Q: What surface of the target does this nanobody cover?

A: It covers a largely hydrophobic patch of helix, strand and loop on dihydrofolate reductase from unclassified Queuovirinae. Every structure and binding effect discussed here is predicted by computation, not measured.

Q: The target's sequence is: MARPTVKAIVGVGNQGQIGLGTGLPWRSPEDLQFFKRETMGAVCIAGWKTFHSLPTLAGRSVALDPTDVSPEEVVGVFNDRQEIYIIGGAKTYERYAHLIDVWIISRVNFDGMADTYFDYSLLNCAGGHVTKSCHWPPFKEGNEDAKEN

The starting nanobody is: QVQLVESGGGLVQAGGSLRLSCAASGRTSGILRMGWFRQAQGKEREFVATIRWYSGKTYYTNSVKGRFTISRDDATNTVYLQMNSLKPEDTAIYYCAALVLNVGSNPEDLGPRYYWGQGTQVTVSS

Here is the predicted structure of the unmutated complex.
């Protein structure tokens, strides 16, 4: 009856940006491809906003986070899995913070406007039960969005 | 995608006992909670008891606390309602319910859903 490893995956701009309106503040094919590679074959848990903004995710299974049900109950459904992913948004990361074993943070070279920001304090959750590690994909100024136009 | 089958209803004298059963079949891996609701003639359906599937934590409506006990058997995906010290006011159709987390690749068809049994009649006579 071992629970799955709970991973969170999030793309973050230079000032902590993670969302604008119903989507991402940026367009980054490399971040999308990284997300796809990391989550392939997995179950992904999404909050309402993120859930309704997603296209069909080929090769992955998605569940809407039922916010009137505890995060522990949701994770319990997946006790037969090796791992599951929390894919956002901000409130969902907060709800699951005390259960997240691994944070996968993708840095996006972006300085523009956003209305939703990553709360870095979640990496130090006071619950005392979160194992943290960060993944930063290689990123150089020469890989700016201007090359993708 | 989940079917629920109730049994155990019937006629009993006030002060008596009944045990209801509800077996879940189909895609049961997503069950979050199971429970019982009831509907008396001419009234709205009301909550009776629920159990959180993985933790075993239980909740009861106030009018049944101390008289009714909900329990489960993980191996058979079955929930039970032991009803003791029955009163005429407990007369109702009792419905089993399951709250299920649906998982898939098409977000437009997904989300938590309730599934319901057909109901079983419980009648408590004076």
């Amino acid at each position: 009856m071992a629970r799955p490893t709970v991973k969170a995956i999030v793309g973050v701009g230079n000032q902590g940006q993670i969302g604008l309106g119903t989507g991402l503040p940026w367009r980054s094919p490399e971040d999308l491809q990284f997300f796809k590679r990391e989550t392939m074959g997995a179950v992904c848990i999404a909050g309402w906003k993120t859930f309704h903004s997603l296209p069909t995710l080929a090769g992955r299974s998605v569940a809407l986070d039922p916010t009137d049900v505890s995060p522990e109950e949701v994770v319990g459904v997946f006790n037969d899995r090796q791992e599951i992913y929390i894919i956002g948004g901000a409130k969902t990361y907060e709800r699951y913070a005390h259960l997240i074993d691994v944070w996968i943070i993708s840095r996006v070279n972006f300085d523009g406007m956003a209305d939703t920001y990553f709360d870095y304090s979640l990496l130090n959750c006071a619950g005392g039960h979160v194992t943290k590690s960060c993944h930063w994909p290689p990123f150089k100024e020469g890989n700016e969005d201007a090359k993708e136009n | 995608q989940v079917q629920l089958v109730e049994s155990g209803g019937g006629l009993v004298q006030a002060g008596g006992s009944l045990r209801l059963s509800c077996a879940a079949s189909g895609r049961t891996s997503g069950i979050l909670r199971m429970g019982w609701f009831r509907q008396a003639q001419g009234k709205e359906r009301e909550f009776v008891a629920t159990i959180r599937w993985y933790s075993g934590k239980t909740y009861y409506t106030n009018s049944v606390k101390g008289r009714f006990t909900i329990s489960r058997d993980d191996a058979t995906n079955t929930v039970y309602l032991q009803m003791n010290s029955l009163k005429p006011e407990d007369t109702a159709i009792y419905y089993c319910a399951a709250l299920v987390l649906n998982v898939g690749s098409n977000p437009e068809d997904l989300g938590p859903r309730y599934y319901w049994g057909q109901g079983t009649q419980v009648t408590v006579s004076s």

How do they meet?

A: Numbering runs sequentially along each chain, not by an antibody scheme. In the binder's CDR1 and CDR2 loops, Leu32 and Tyr54 rest against target Val77, while Arg33 and Arg52 form salt bridges with target Glu73. CDR3 covers target Phe51, Pro66 and Phe78, and its Gly104 makes a backbone-to-backbone hydrogen bond with target Val62.

Q: Each trial modifies the best design so far and is judged against it. Is complex formation favoured or disfavoured by the swap P107G?

A: Favoured, the prediction says, so it is carried forward. In CDR3, Pro107 lies against target Phe51, whereas glycine has no lasting contact. The binder shifts, and its Asn106 takes over at Phe51 and hydrogen-bonds to the backbone of target Leu54 and Pro55. Glycine's flexibility may let its neighbour settle there.

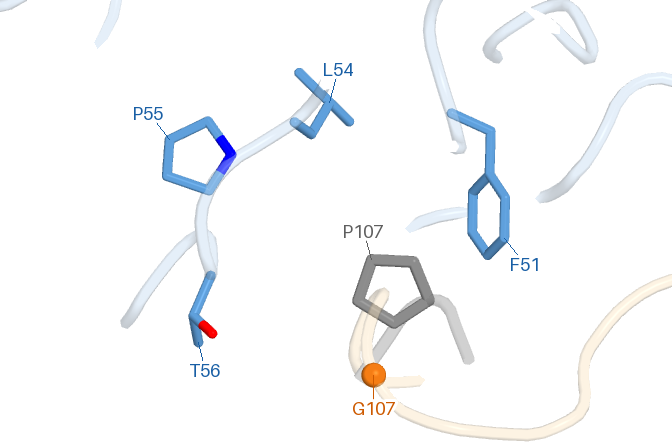
P107G is shown near target Phe51, Leu54 and Pro55, with the old side chain gray, the new residue orange and target residues blue. Each close-up shows one of several predicted models, with close polar atoms joined by dashes; some don't hold up in repeat predictions, and the text doesn't count them.

Q: Does the variant with G104D and N106S retain less affinity?

A: Yes, it is predicted to retain far less. Binder Asp104 keeps the backbone bond to target Val62, but the pose moves. Binder Asn106 touches target Phe51 and Val62 and bonds to the backbone of Leu54, Pro55 and Leu57; the shorter serine only grazes Thr56. Either swap could be responsible.

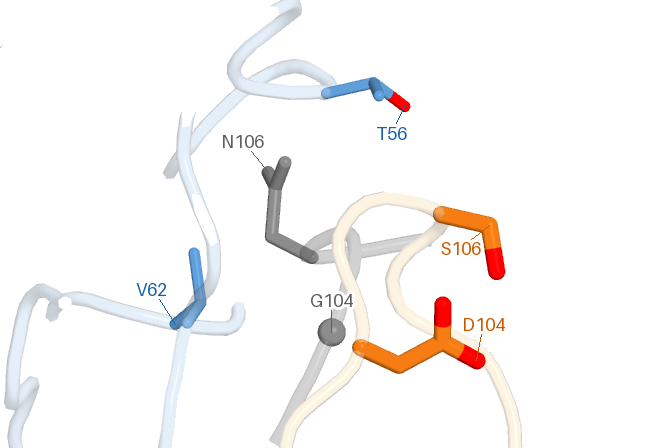
G104D and N106S appear with target Thr56 and Val62, the old binder overlaid on the new pose.

Q: What happens to affinity when G104D is introduced alone?

A: Predicted affinity falls steeply, so this swap is damaging by itself. The variant has no reliable placement on the target. Where glycine brings the backbone close to target Val62, there may be little room for a charged side chain.

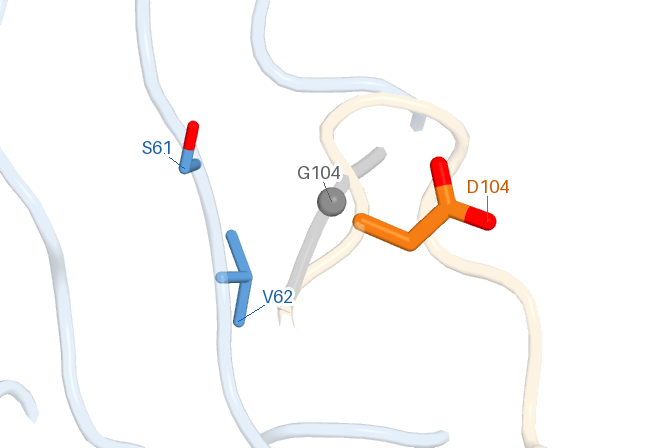
G104D is shown with target Ser61 and Val62.

Q: Is complex formation favoured or disfavoured by L32R?

A: Strongly disfavoured in the prediction. Binder Leu32 nestles against target Val69, Glu73 and Val77, and with arginine no dependable arrangement emerges. Despite the nearby glutamate, the two valines probably suit a nonpolar partner better.

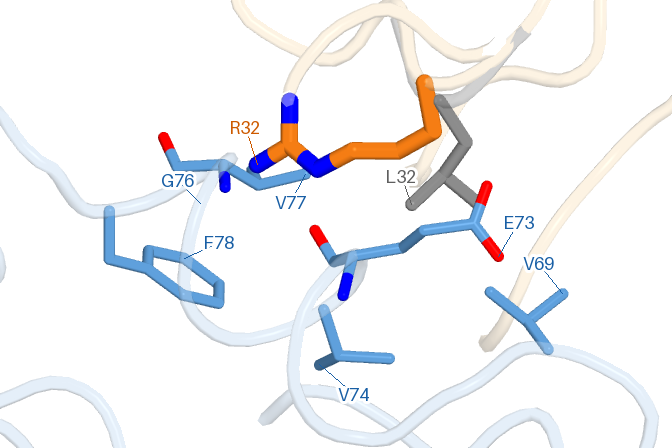
L32R is overlaid on the earlier pose, near target Val69, Glu73 and Val77.

Q: Does the variant with R33H and L101M hold less affinity?

A: Yes, far less is expected, and its position on the target is uncertain. Histidine, shorter and mostly neutral, is unlikely to replace binder Arg33's salt bridge to target Glu73. Methionine puts a more flexible chain where binder Leu101 meets target Pro66 and Phe78. Their effects cannot be separated here.

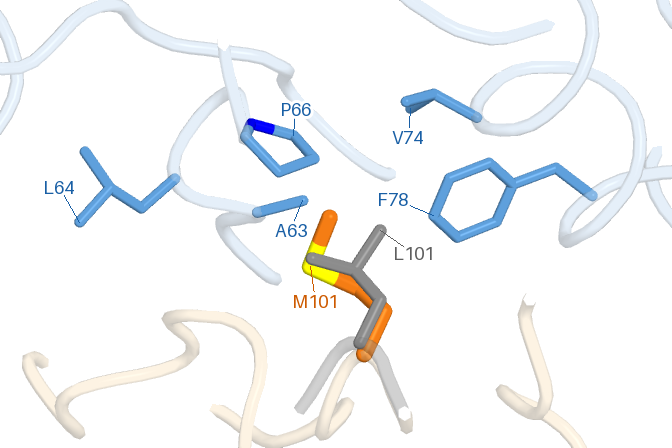
L101M is overlaid on the earlier pose, near target Pro66 and Phe78.

Q: What happens to affinity with S29M, L99P and N106D together?

A: Computed affinity drops sharply, with no convincing bound arrangement. Binder Ser29 and Leu99 only brush target Val77 and Val69, respectively. Proline might distort CDR3, and aspartate lacks the amide with which Asn106 can donate hydrogen bonds to the target's backbone, but no single cause is isolated.

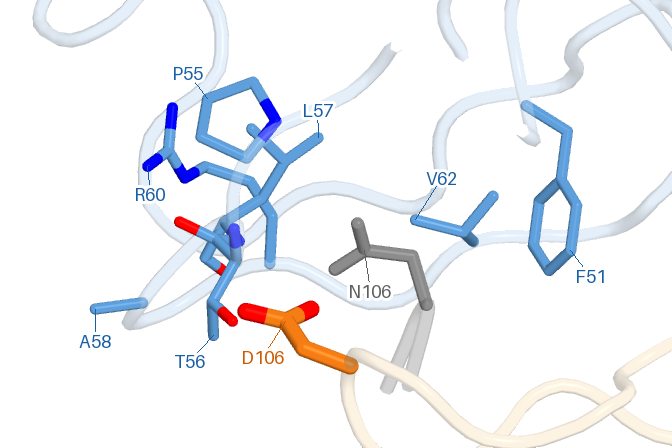
N106D is overlaid on the earlier pose, near target Phe51, Pro55 and Leu57.

Q: Do N102L and N106Q favour or disfavour the complex?

A: They are predicted to favour it, and both join P107G. Binder position 102 skims target Val62 before and after. Gln106 keeps an amide and the bonds to the backbone of target Pro55 and Leu57. It gives up Phe51 and Leu54, stays against Val62, and now leans on Thr56 and Leu57. Binder Val103 also gains target Ala63. The credit belongs to the pair.

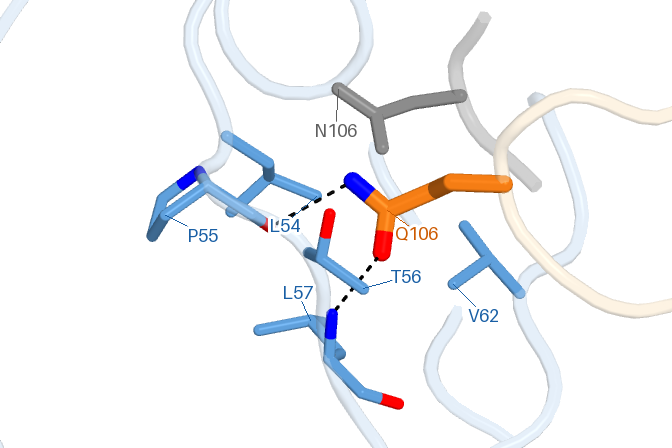
N106Q appears with target Pro55, Thr56, Leu57 and Val62, the old binder overlaid on the new pose.

Q: Does the R33M variant retain less affinity than the best design so far?

A: Yes, much less by prediction, and it cannot be placed with confidence. Methionine is long but uncharged, so it cannot form Arg33's salt bridge with target Glu73. That suggests the charge matters.

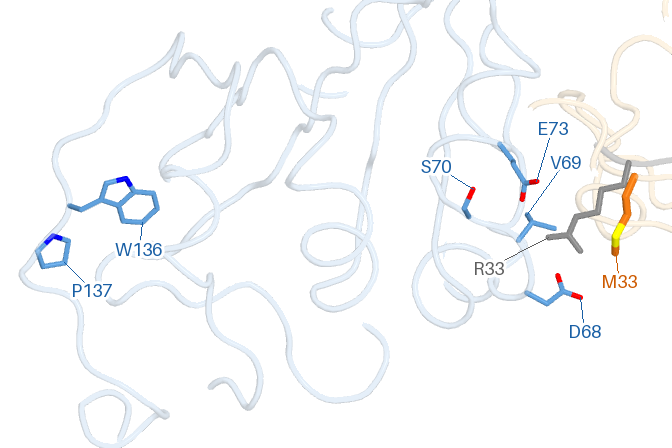
R33M is shown with target Asp68, Val69 and Glu73.

Q: What does L32P do to affinity?

A: Modelled affinity falls a long way. Of leucine's target partners, proline keeps Val77 and loses Val69 and Glu73. The binder shifts: its Arg33 and Leu101 gain packing against target Glu73 and Val77, respectively, while its Gln106 leaves Val62. Proline probably lacks the reach, and may also bend CDR1.

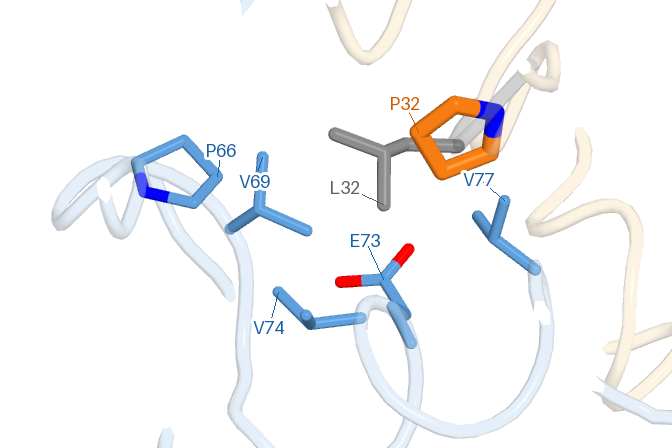
L32P is shown with target Val69, Glu73 and Val77.

Q: Is complex formation favoured or disfavoured by G104N with P112Q?

A: Heavily disfavoured, as computed, with no trustworthy pose. Asparagine adds bulk where binder Gly104 bonds to target Val62, and glutamine puts a polar group where binder Pro112 touches target Pro66. Either could hurt.

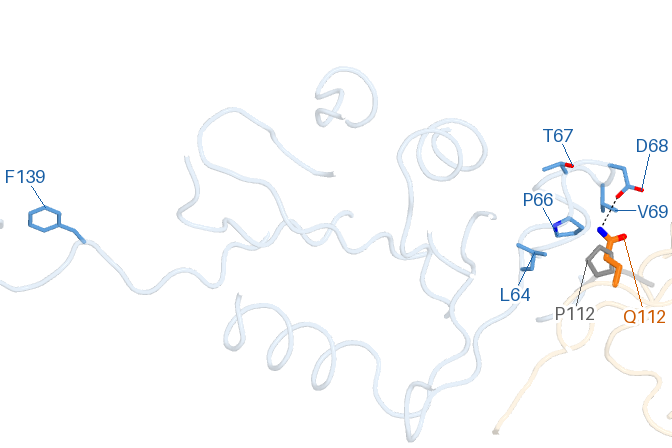
P112Q is shown with target Leu64 and Pro66.

Q: Does the Y115L variant retain less affinity?

A: Yes, it is predicted to retain less. Neither residue at this CDR3 position makes a persistent contact with the target, so the contacts do not explain the loss.

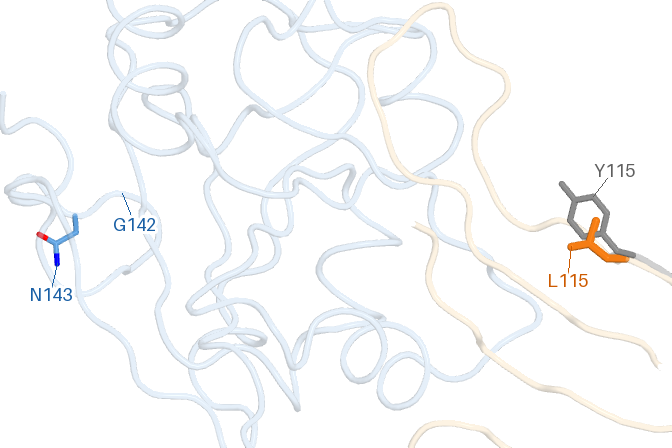
Y115L is shown with target Gly142 and Asn143.

Q: What happens to affinity when L101I is introduced?

A: Expected affinity falls greatly. Leucine touches target Pro66 and Phe78; isoleucine keeps Pro66 but trades Phe78 for Ala63 and Val77. Binder Val103 loses target Ala63, and binder Gln106 loses its bonds to Pro55 and Leu57. Branching closer to the backbone seems to disturb the loop, even with size and hydrophobicity preserved.

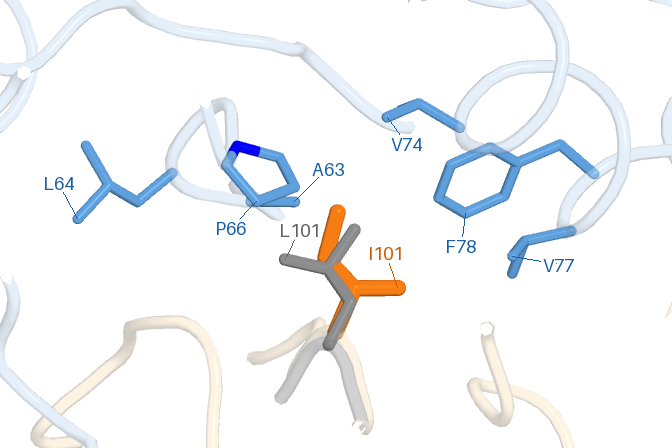
L101I is shown with target Ala63, Pro66, Val77 and Phe78.

Q: Does D109I favour or disfavour the complex?

A: The prediction strongly disfavours it and leaves the binder's placement unresolved. Binder Asp109 has no stable target contact, so the contacts offer no explanation, though it might help shape CDR3.

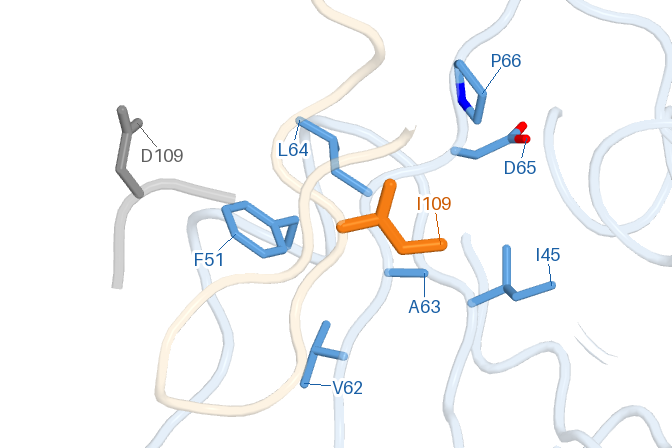
D109I is overlaid on the earlier pose, near target Phe51 and Leu64.

Q: With Leu102 and Gln106 now in the binder, does a G104D variant hold less affinity?

A: Yes, again far less is predicted. Aspartate loses the backbone bond to target Val62 and merely grazes Ser61. Binder Leu101 gains target Ala63, but binder Gln106 loses its bonds to Pro55 and Leu57 and its contact with Thr56. The disturbance appears to spread along CDR3.

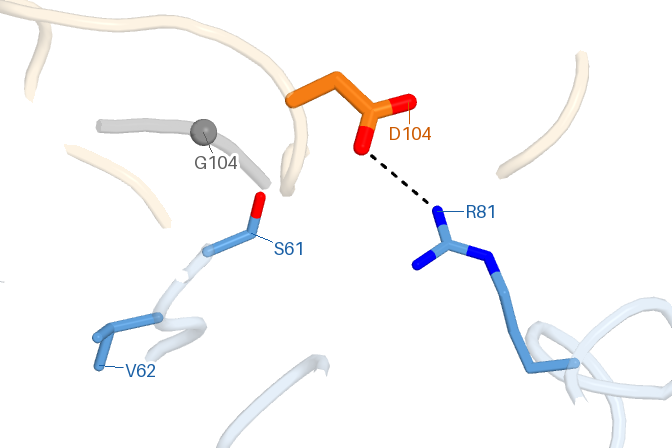
G104D is shown with target Ser61, Val62 and Arg81.

Q: What happens to affinity with G35R, Q106N and P112V?

A: Predicted affinity rises, and all three are kept. Binder position 35 has no steady target contact either way, and Val112 touches target Pro66 as proline does. The restored Asn106 regains target Phe51 and the bond to Leu54, giving up packing on Thr56 and Leu57. Binder Leu101 adds target Ala63 and Val77, while binder Val103 loses Ala63. These swaps come together, so they do not establish that asparagine beats glutamine.

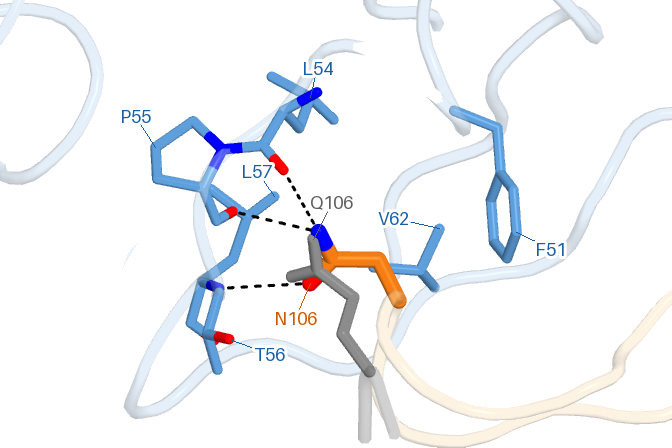
Q106N is shown with target Phe51, Leu54, Pro55 and Leu57.

Q: Is complex formation favoured or disfavoured by S29E, L32W and G104F?

A: Greatly disfavoured in the prediction, with no clear pose. Glutamate adds charge where serine skims target Val77, tryptophan may overfill leucine's site by target Val69, and phenylalanine may crowd the backbone bond to target Val62. Their shares are unknown.

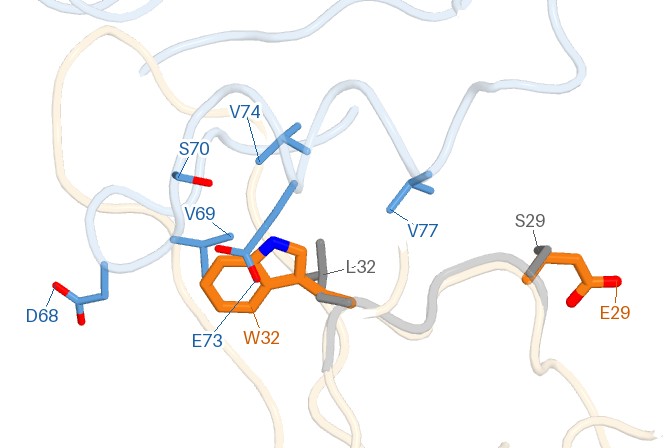
L32W and S29E are overlaid on the earlier pose, near target Val69, Glu73 and Val77.

Q: Does the variant with G30F, R33K and N106Y retain less affinity?

A: Yes, its computed affinity is far lower. Binder Phe30 makes fuller contact with target Val77 than glycine does, and Lys33 preserves the salt bridge to Glu73. Binder Tyr106 keeps target Phe51 but loses Val62 and the backbone hydrogen bonds. That loss is a plausible cause, though it is not tested alone.

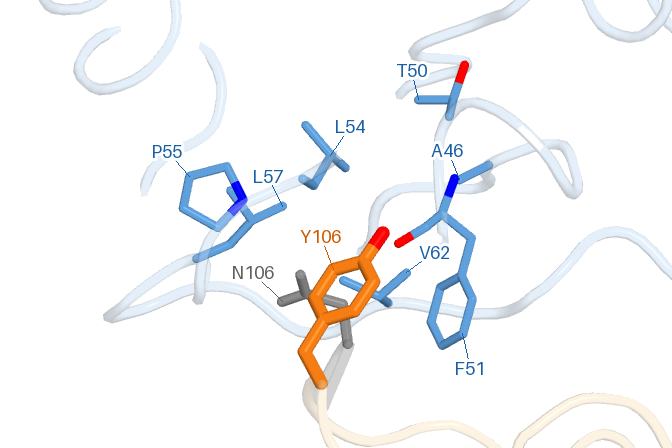
N106Y is shown with target Phe51, Leu54, Pro55 and Leu57.

Q: What happens to affinity when Y54D is introduced?

A: It is predicted to fall. In CDR2, tyrosine lies over target Gly76 and Val77, whereas aspartate sits against target Glu73. Lost packing and repulsion between the negative charges probably both contribute.

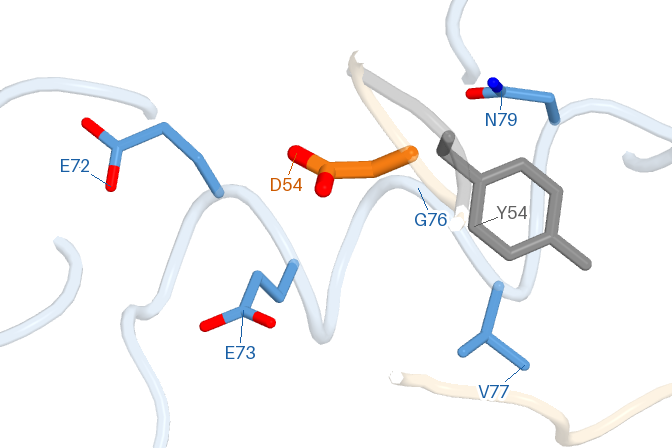
Y54D is shown with target Glu73, Gly76 and Val77.

Q: Which design comes out best overall?

A: The one carrying G35R, N102L, P107G and P112V, with position 106 back to asparagine. It is predicted to bind far better than the start, with a confidently modelled interface. Its sequence is: QVQLVESGGGLVQAGGSLRLSCAASGRTSGILRMRWFRQAQGKEREFVATIRWYSGKTYYTNSVKGRFTISRDDATNTVYLQMNSLKPEDTAIYYCAALVLLVGSNGEDLGVRYYWGQGTQVTVSS

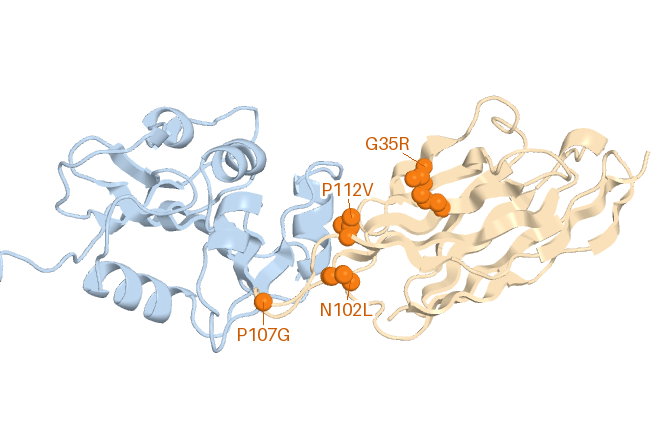
The final complex has the target pale blue, the binder pale orange and side chains that differ from the start as orange spheres.

Q: What does this target want from a binder?

A: The predictions favour binder Leu32 and Tyr54 around target Val77, with positive Arg33 and Arg52 facing target Glu73. In CDR3 they favour Leu101 against target Pro66 and Phe78, Gly104 bonded to the backbone of target Val62, and an amide at 106 reaching the backbone around target Pro55, apparently helped by a flexible Gly107. Binder Val103, Leu110 and Val112 complete the nonpolar cover.

They argue against aspartate at binder positions 54 or 104, arginine or proline at 32, removing the charge at 33, and even isoleucine at 101. They also favour keeping binder Asp109 and Tyr115, since a residue without steady target contacts can still be costly to swap.